Designing a nanobody against methylenetetrahydrofolate reductase

The binder covers a surface where a helix bearing both greasy and charged side chains lies beside the end of another helix and neighbouring loops. The target is methylenetetrahydrofolate reductase from SAR202 cluster bacterium Io17-Chloro-G9. All structures and binding effects described here come from computation, and none was measured in a laboratory.

Target sequence: MDEGADFLVSQLFYDNTDFFKFLDRAEKAGINVPIIPGILPILSTGQIRRFTALCGAKLPAQLDQQLEKYADDDDAARELGVEYASRQVRELWDHGVPGVHFYVLNRSYSVSKILQNLALPGH

Starting nanobody: QVQLVESGGGLVQAGGSLRLSCGASGTIFINIRTGWYRQASGKQRELVASISRVGSTEYADSVKGRFTISRDNAKNTVYLQMNSLKPEDTAVYYCKAGIYGRGYINTYWGQGTQVTVSS

Predicted complex (target, then binder):
């Protein structure tokens, strides 16, 4: 271990209840650094099904059913992913989460659209 | 800043029941886990029961089957239903909450409420 993490990022999740479970484990472990949820916007049905199978994350059944409709339409799956992640982040913000970490590599479209969706202030 | 307020303590005869409440108020936060602890005179504070935001519960062996912890997330309130009370349950009961707010987990304690069980 190396340079101290000044904060922790959760494993990715598609059900915000899994973030609450992560917080419970962190509380029991006495974690005293900031904790940030990690969000991976869905890019395609194939990609996310393969990734969640590899890492053991669960897709909620309703989301998985919606993704099946777009199994051959990566653009539609990406837009579903933007809308889904936007709702995840909005709910987390409403519960006082100060920010999120997006798991992306050279993929600015979805994050930009999510931020645009969230930057329309409701205040 | 979160504040915890206990209520429901008092004097009751053995075999009776009491319901304790722990209300949390403050800025927007996630109540991760709330527990009831008790401290009898001259003894160390001990866990009685706890419940997580997702409903996972723990109970001390001495209260299993008699006490039930529950929560109402909409009201930010946790309840401890204490049935079949015994004189050995006499103690000050404290609410403890692990609260996530502004990215941090912090622990808060209530001031305590006295429970006295007479024979």

Residues are numbered sequentially along each chain, without an antibody scheme. Each round changes the incumbent, the best design so far, and is judged against it. Changed residues always belong to the binder, in its loops CDR1, CDR2 and CDR3.

Round 1. Q: What happens with Ile28 to Pro in CDR1, plus Gly103 to Asp and Tyr104 to Arg in CDR3? A: Computed binding goes down sharply, and the binder cannot be placed reliably. In the incumbent, Ile28 rests against target His95, Gly103 hydrogen-bonds backbone to backbone with target Ile35, and Tyr104 covers target Val33 and Pro34. Proline and the loss of glycine both restrict the backbone, which may matter here.

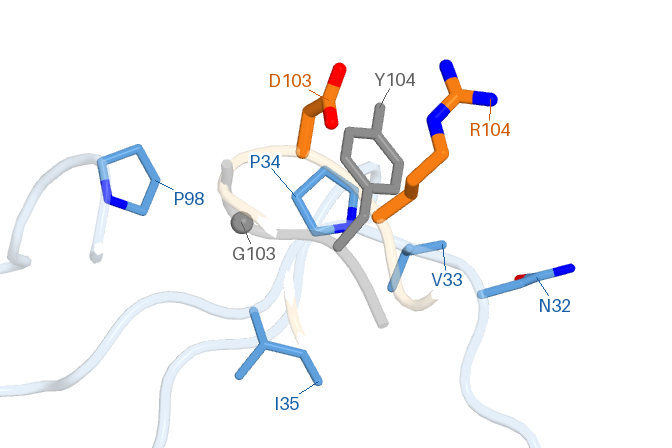
Gly103 to Asp and Tyr104 to Arg, overlaid on the incumbent's pose near target Val33, Pro34 and Ile35, with old side chains gray, new ones orange and target residues blue. Here and below, any dashes link polar atoms that lie close in one sampled model; only those that persist from model to model count as bonds in the text.

Round 2. Q: How do Ser52 to Arg in CDR2 and Ile105 to Tyr in CDR3 fare? A: The pair is predicted to diminish binding greatly. Ser52 only grazes target Asp24, while Ile105 sits against target Ala26, Glu27 and Ile35. Both replacements are larger, but with no trustworthy pose the cause stays unclear.

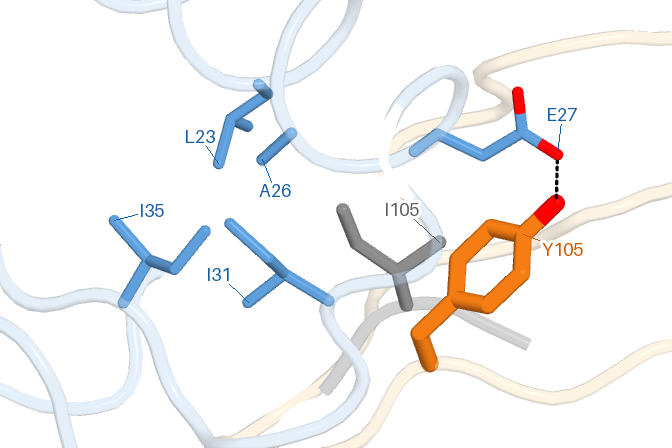
Ile105 to Tyr beside target Leu23, Ala26, Glu27 and Ile35.

Round 3. Q: What about Glu58 to Asp in CDR2 with Ile105 to Trp? A: This is expected to hurt badly, and no dependable pose emerges. The shorter aspartate might miss Glu58's salt bridge with target Lys28, or tryptophan might be too bulky beside target Ala26 and Ile35.

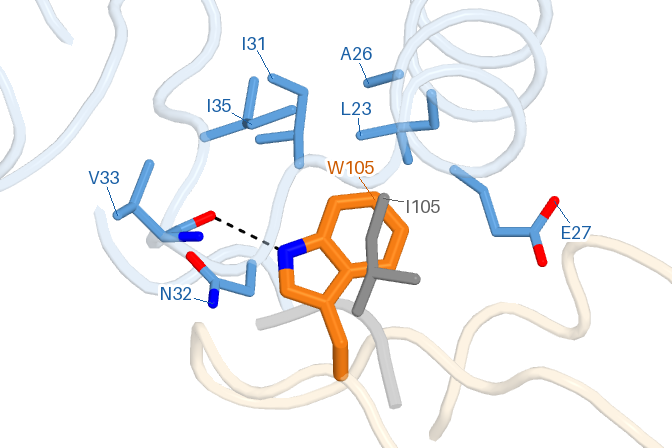
Ile105 to Trp among target Ala26, Glu27, Ile31 and Ile35.

Round 4. Q: What follows from Arg33 to Glu in CDR1 and Val54 to Trp in CDR2? A: They are predicted to destabilize the complex severely, leaving its arrangement uncertain. Arg33 forms a salt bridge with target Asp24, despite lying near the like-charged target Lys28, and Val54 touches target Lys21. Reversing the charge plausibly sets acid against acid, though the large tryptophan could also be responsible.

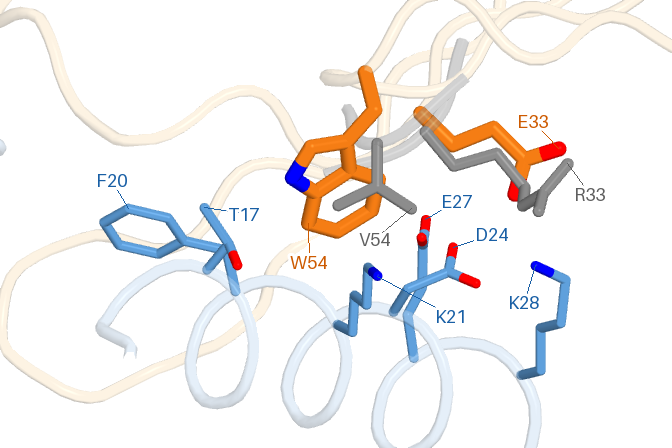
Arg33 to Glu and Val54 to Trp near target Lys21, Asp24, Glu27 and Lys28.

Round 5. Q: What do Ile32 to Val in CDR1 and Tyr100 to Val in CDR3 do? A: Computed binding drops steeply, with no credible pose. Ile32 lies along target Leu23, Asp24 and Glu27. Tyr100 nestles among target Phe19, Leu23, Ile35, Val97 and Pro98 and hydrogen-bonds to the Ile35 backbone. Valine lacks its reach and hydroxyl, making that the likelier loss.

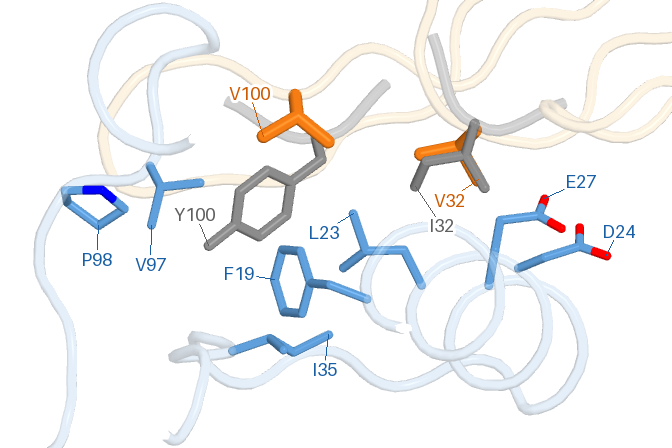
Tyr100 to Val and Ile32 to Val, overlaid on the incumbent's pose near target Phe19, Leu23, Glu27 and Ile35.

Round 6. Q: What comes of Ile28 to Arg, Ser52 to Arg and, in CDR3, Gly98 to Ala? A: The trio is predicted to boost binding and becomes the incumbent. Arg28 trades isoleucine's contact with target His95 for hydrogen bonds to the backbone of target Trp93 and Val97. Arg52 forms salt bridges with target Asp24 and Glu27, although target Lys28 is close, and Ala98 leans on Glu27, which glycine hardly reached. The binder's Arg33 switches from Asp24 to Glu27, and its Phe29 gains a backbone bond with His95. Arginine seems suited to exposed carbonyls and acids, but no change can be credited alone.

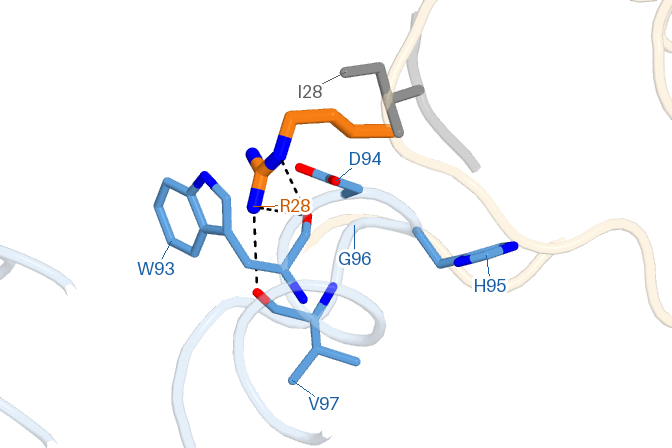
Ile28 to Arg beside target Trp93, His95, Gly96 and Val97.

Round 7. Q: How does the design respond to Ile32 to Phe and Tyr104 to Arg? A: Both together are expected to hurt greatly, and the binder finds no convincing placement. A rigid ring may not fit where Ile32 meets target Leu23 and Glu27, though tyrosine's cover of target Val33 and Pro34 is also at stake.

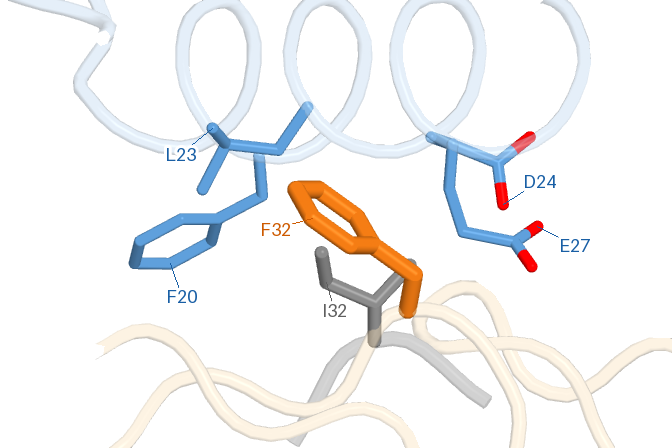
Ile32 to Phe, overlaid on the incumbent's pose near target Phe20, Leu23, Asp24 and Glu27.

Round 8. Q: What is the effect of Phe29 to Asp in CDR1 with Arg52 to Thr? A: Computed binding goes down. Asp29 still hydrogen-bonds to target His95, but the backbone pairing is gone. Thr52 only brushes target Asp24, giving up the salt bridges, and Arg28 loses its bond to target Val97. New contacts from the binder's Asn31 to target Phe20 and His95 apparently do not compensate.

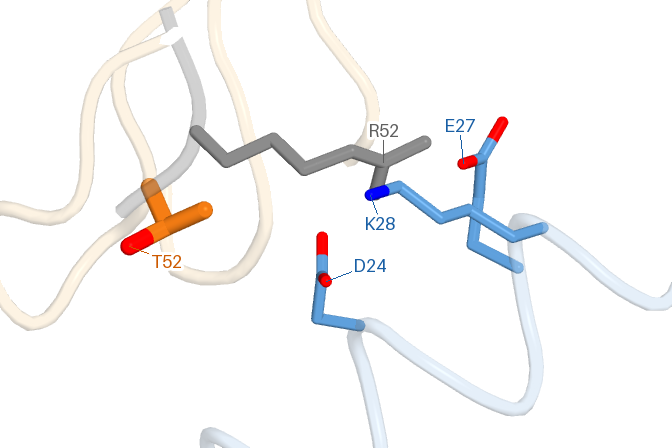
Arg52 to Thr facing target Asp24, Glu27 and Lys28.

Round 9. Q: What if CDR1 takes Arg28 to Trp, Phe29 to Tyr and Ile32 to Leu? A: The set is predicted to diminish binding. Trp28 lies against target Asp94 and Gly96 without arginine's hydrogen bonds, and Tyr29 loses the backbone bond to target His95. Leu32 keeps isoleucine's partners, so the lost bonds are the likelier explanation.

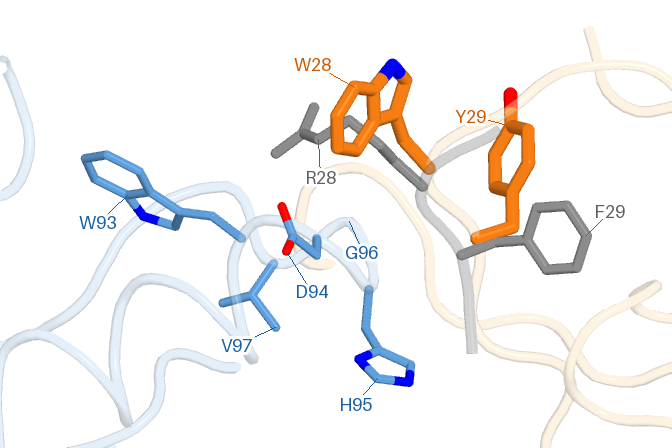
Arg28 to Trp and Phe29 to Tyr along target Trp93 through Val97.

Round 10. Q: Where do Arg28 to Phe, Phe29 to Asp and Tyr100 to Phe lead? A: They are predicted to destabilize the complex greatly. Phe28 makes a backbone bond with target Gly96 but lacks arginine's bonds, and Asp29 scarcely reaches target His95. Phe100 stays against target Phe19, Leu23 and Ile35, yet loses target Val97 and the hydrogen bond to Ile35. Polar anchoring probably weakens in both loops.

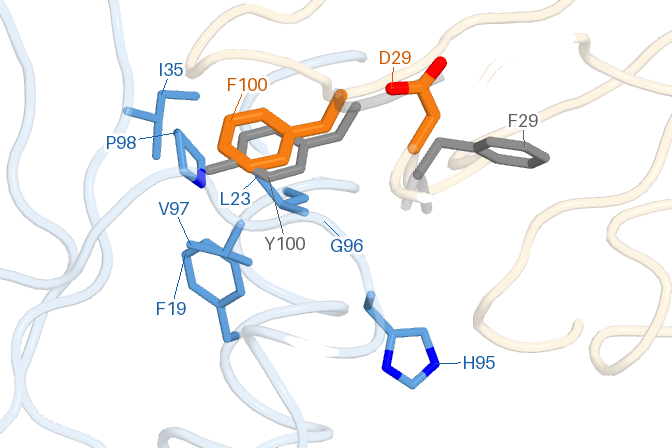
Tyr100 to Phe and Phe29 to Asp near target Phe19, Leu23, Ile35 and His95.

Round 11. Q: What about Ile32 to Gly with Ala98 to Lys? A: Computed binding falls a long way, and the pose is unresolved. Glycine removes the side chain that meets target Leu23 and Glu27. Lysine would complement Glu27's charge, but may lack room where alanine already touches it.

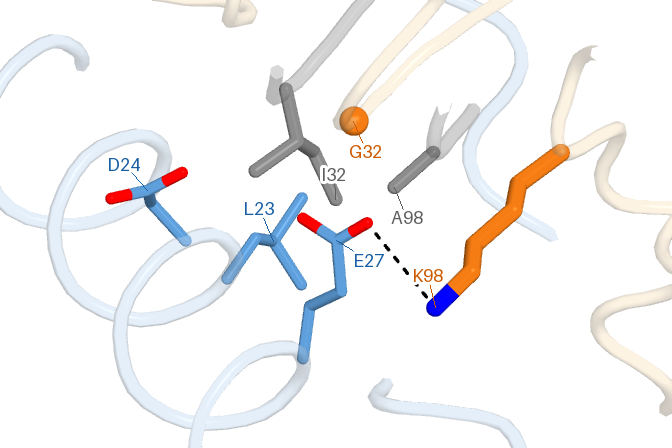
Ile32 to Gly and Ala98 to Lys beside target Leu23, Asp24 and Glu27.

Round 12. Q: How do Tyr104 to Arg and Ile105 to Val compare with the incumbent? A: Predicted binding is essentially unchanged, so the incumbent stays. Arg104 leaves target Val33, keeps Pro34 and hydrogen-bonds to the backbone of target Asn32. Val105 retains target Glu27 but loses Ala26 and Ile35. Gains and losses may cancel, and Arg104 alone seems unlikely to explain rounds 1 and 7.

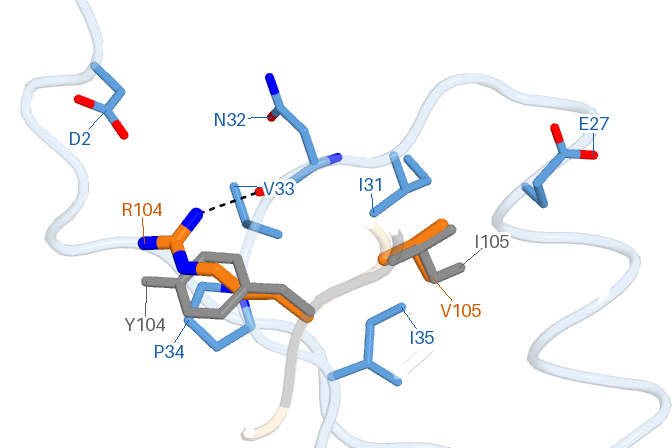
Ile105 to Val and Tyr104 to Arg near target Glu27, Asn32, Pro34 and Ile35.

Round 13. Q: What results from Ile32 to Val, Arg52 to Ser and, also in CDR2, Arg53 to Tyr? A: The combination is expected neither to help nor to hurt, and is not kept. Val32 holds target Leu23 and swaps Glu27 for Asp24. Ser52 forfeits the salt bridges, but the binder's Arg33 returns to Asp24, while Tyr53 keeps target Phe20 and adds a hydrogen bond to target His95. Arg52 thus appears dispensable when others compensate.

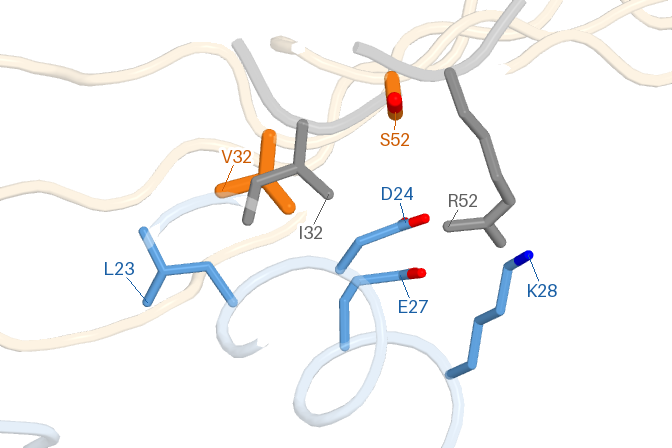
Ile32 to Val and Arg52 to Ser facing target Leu23, Asp24, Glu27 and Lys28.

Round 14. Q: What do Phe29 to Leu and Ile105 to Leu bring? A: They are predicted to diminish binding drastically, leaving no reliable pose. Phe29 bonds to target His95 through its backbone, and leucine resembles the isoleucine beside target Ala26 and Ile35, so the contacts do not explain this.

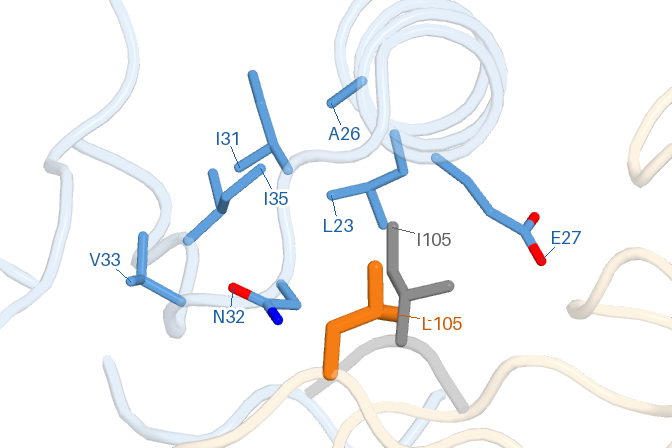
Ile105 to Leu among target Leu23, Ala26, Glu27 and Ile35.

Round 15. Q: And Tyr104 to Arg with Ile105 to Leu? A: Computed binding holds about level, and the incumbent remains. Arg104 again bonds to the backbone of target Asn32, and Leu105 keeps isoleucine's contacts with target Ala26, Glu27 and Ile35. This casts suspicion on Leu29 in round 14, perhaps because phenylalanine supports the shape of CDR1.

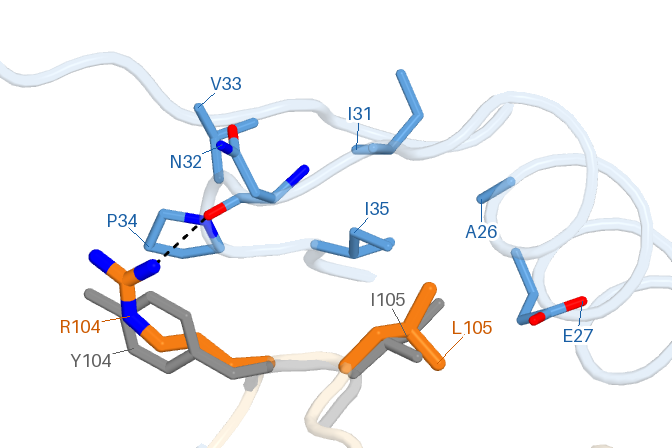
Ile105 to Leu and Tyr104 to Arg near target Ala26, Glu27, Asn32 and Pro34.

Round 16. Q: What happens with Ile30 to Leu in CDR1 and Ile105 to Tyr? A: The pair is predicted to stabilize the complex and is carried forward. Leu30 keeps target Phe20 and His95 but releases Leu23. Tyr105 preserves isoleucine's contacts, reaches Leu23, and hydrogen-bonds to the backbone of target Leu23 and Glu27. The binder's Gly103 gains a backbone bond with target Gly96, while its Phe29 loses the one with His95. Tyrosine's hydroxyl plausibly contributes, but Tyr105 and Arg52 also featured in round 2, so their value seems to depend on context.

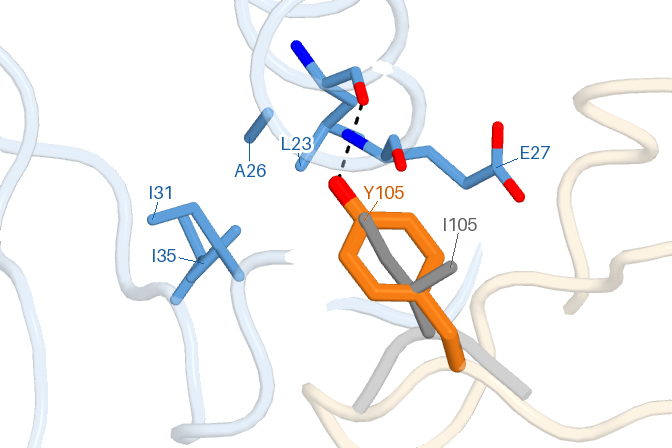
Ile105 to Tyr near target Leu23, Ala26, Glu27 and Ile35.

Round 17. Q: How do Arg53 to Tyr and, in CDR3, Gly101 to Ser fare? A: They are expected to help, giving a new incumbent. Arg53 by now only skims target His95, whereas Tyr53 lies across target Phe20, Lys21 and Asp24 and bonds to Asp24 through its backbone. Ser101, like glycine, hardly meets target Gly96. Contact with target Leu23 returns for Ile32 and lessens for Tyr105. The ring's broader contact is the likelier cause, though it is not tested alone.

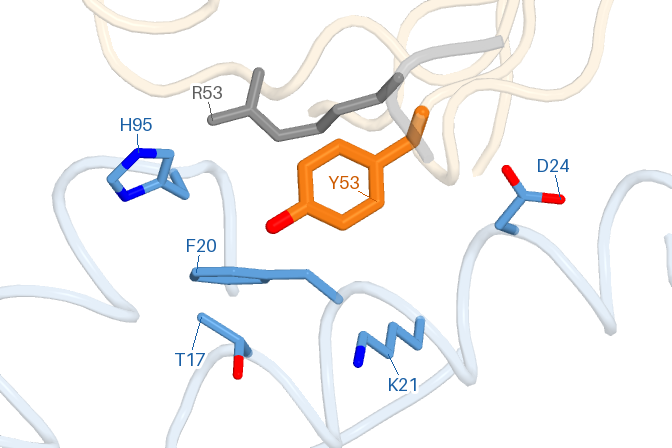
Arg53 to Tyr beside target Phe20, Lys21, Asp24 and His95.

The best design overall combines rounds 6, 16 and 17. It is predicted to bind far better than the starting nanobody, with a confidently modelled interface.

Final nanobody: QVQLVESGGGLVQAGGSLRLSCGASGTRFLNIRTGWYRQASGKQRELVASIRYVGSTEYADSVKGRFTISRDNAKNTVYLQMNSLKPEDTAVYYCKAAIYSRGYYNTYWGQGTQVTVSS

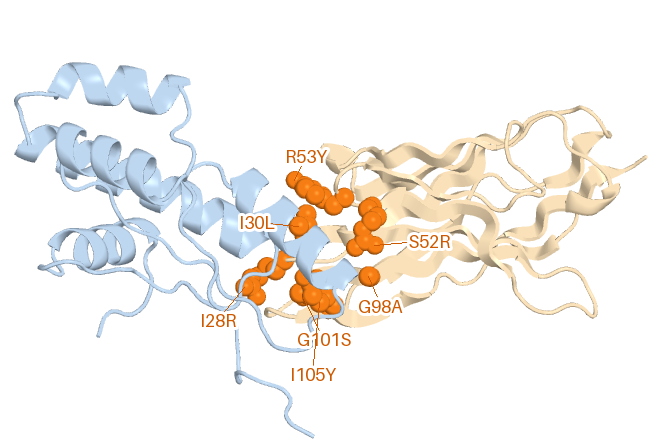
The whole final complex, with the target pale blue, the binder pale orange and side chains that differ from the start as orange spheres.

What does this target want? The predictions favor side chains that combine nonpolar contact with hydrogen bonds to its exposed backbone. On the binder, that means Tyr100 against target Leu23 and Val97 while bonding to Ile35, Tyr105 bonding to target Leu23 and Glu27, and Arg28 bonding to target Trp93 and Val97. They favor positive charge at binder positions 33 and 52, facing target Asp24 and Glu27, and a ring at 53 across target Phe20 and Lys21. Medium aliphatic side chains suit binder positions 30 and 32, small residues suit 98 and 103, and 104 accepts tyrosine or arginine.

The predictions argue against replacing the binder's Phe29 or Tyr100, putting an aromatic ring at 28, an acid at 33 or tryptophan at 105, and making 32 very large or very small. Since every round combines changes, these preferences remain inferences from the combinations tried.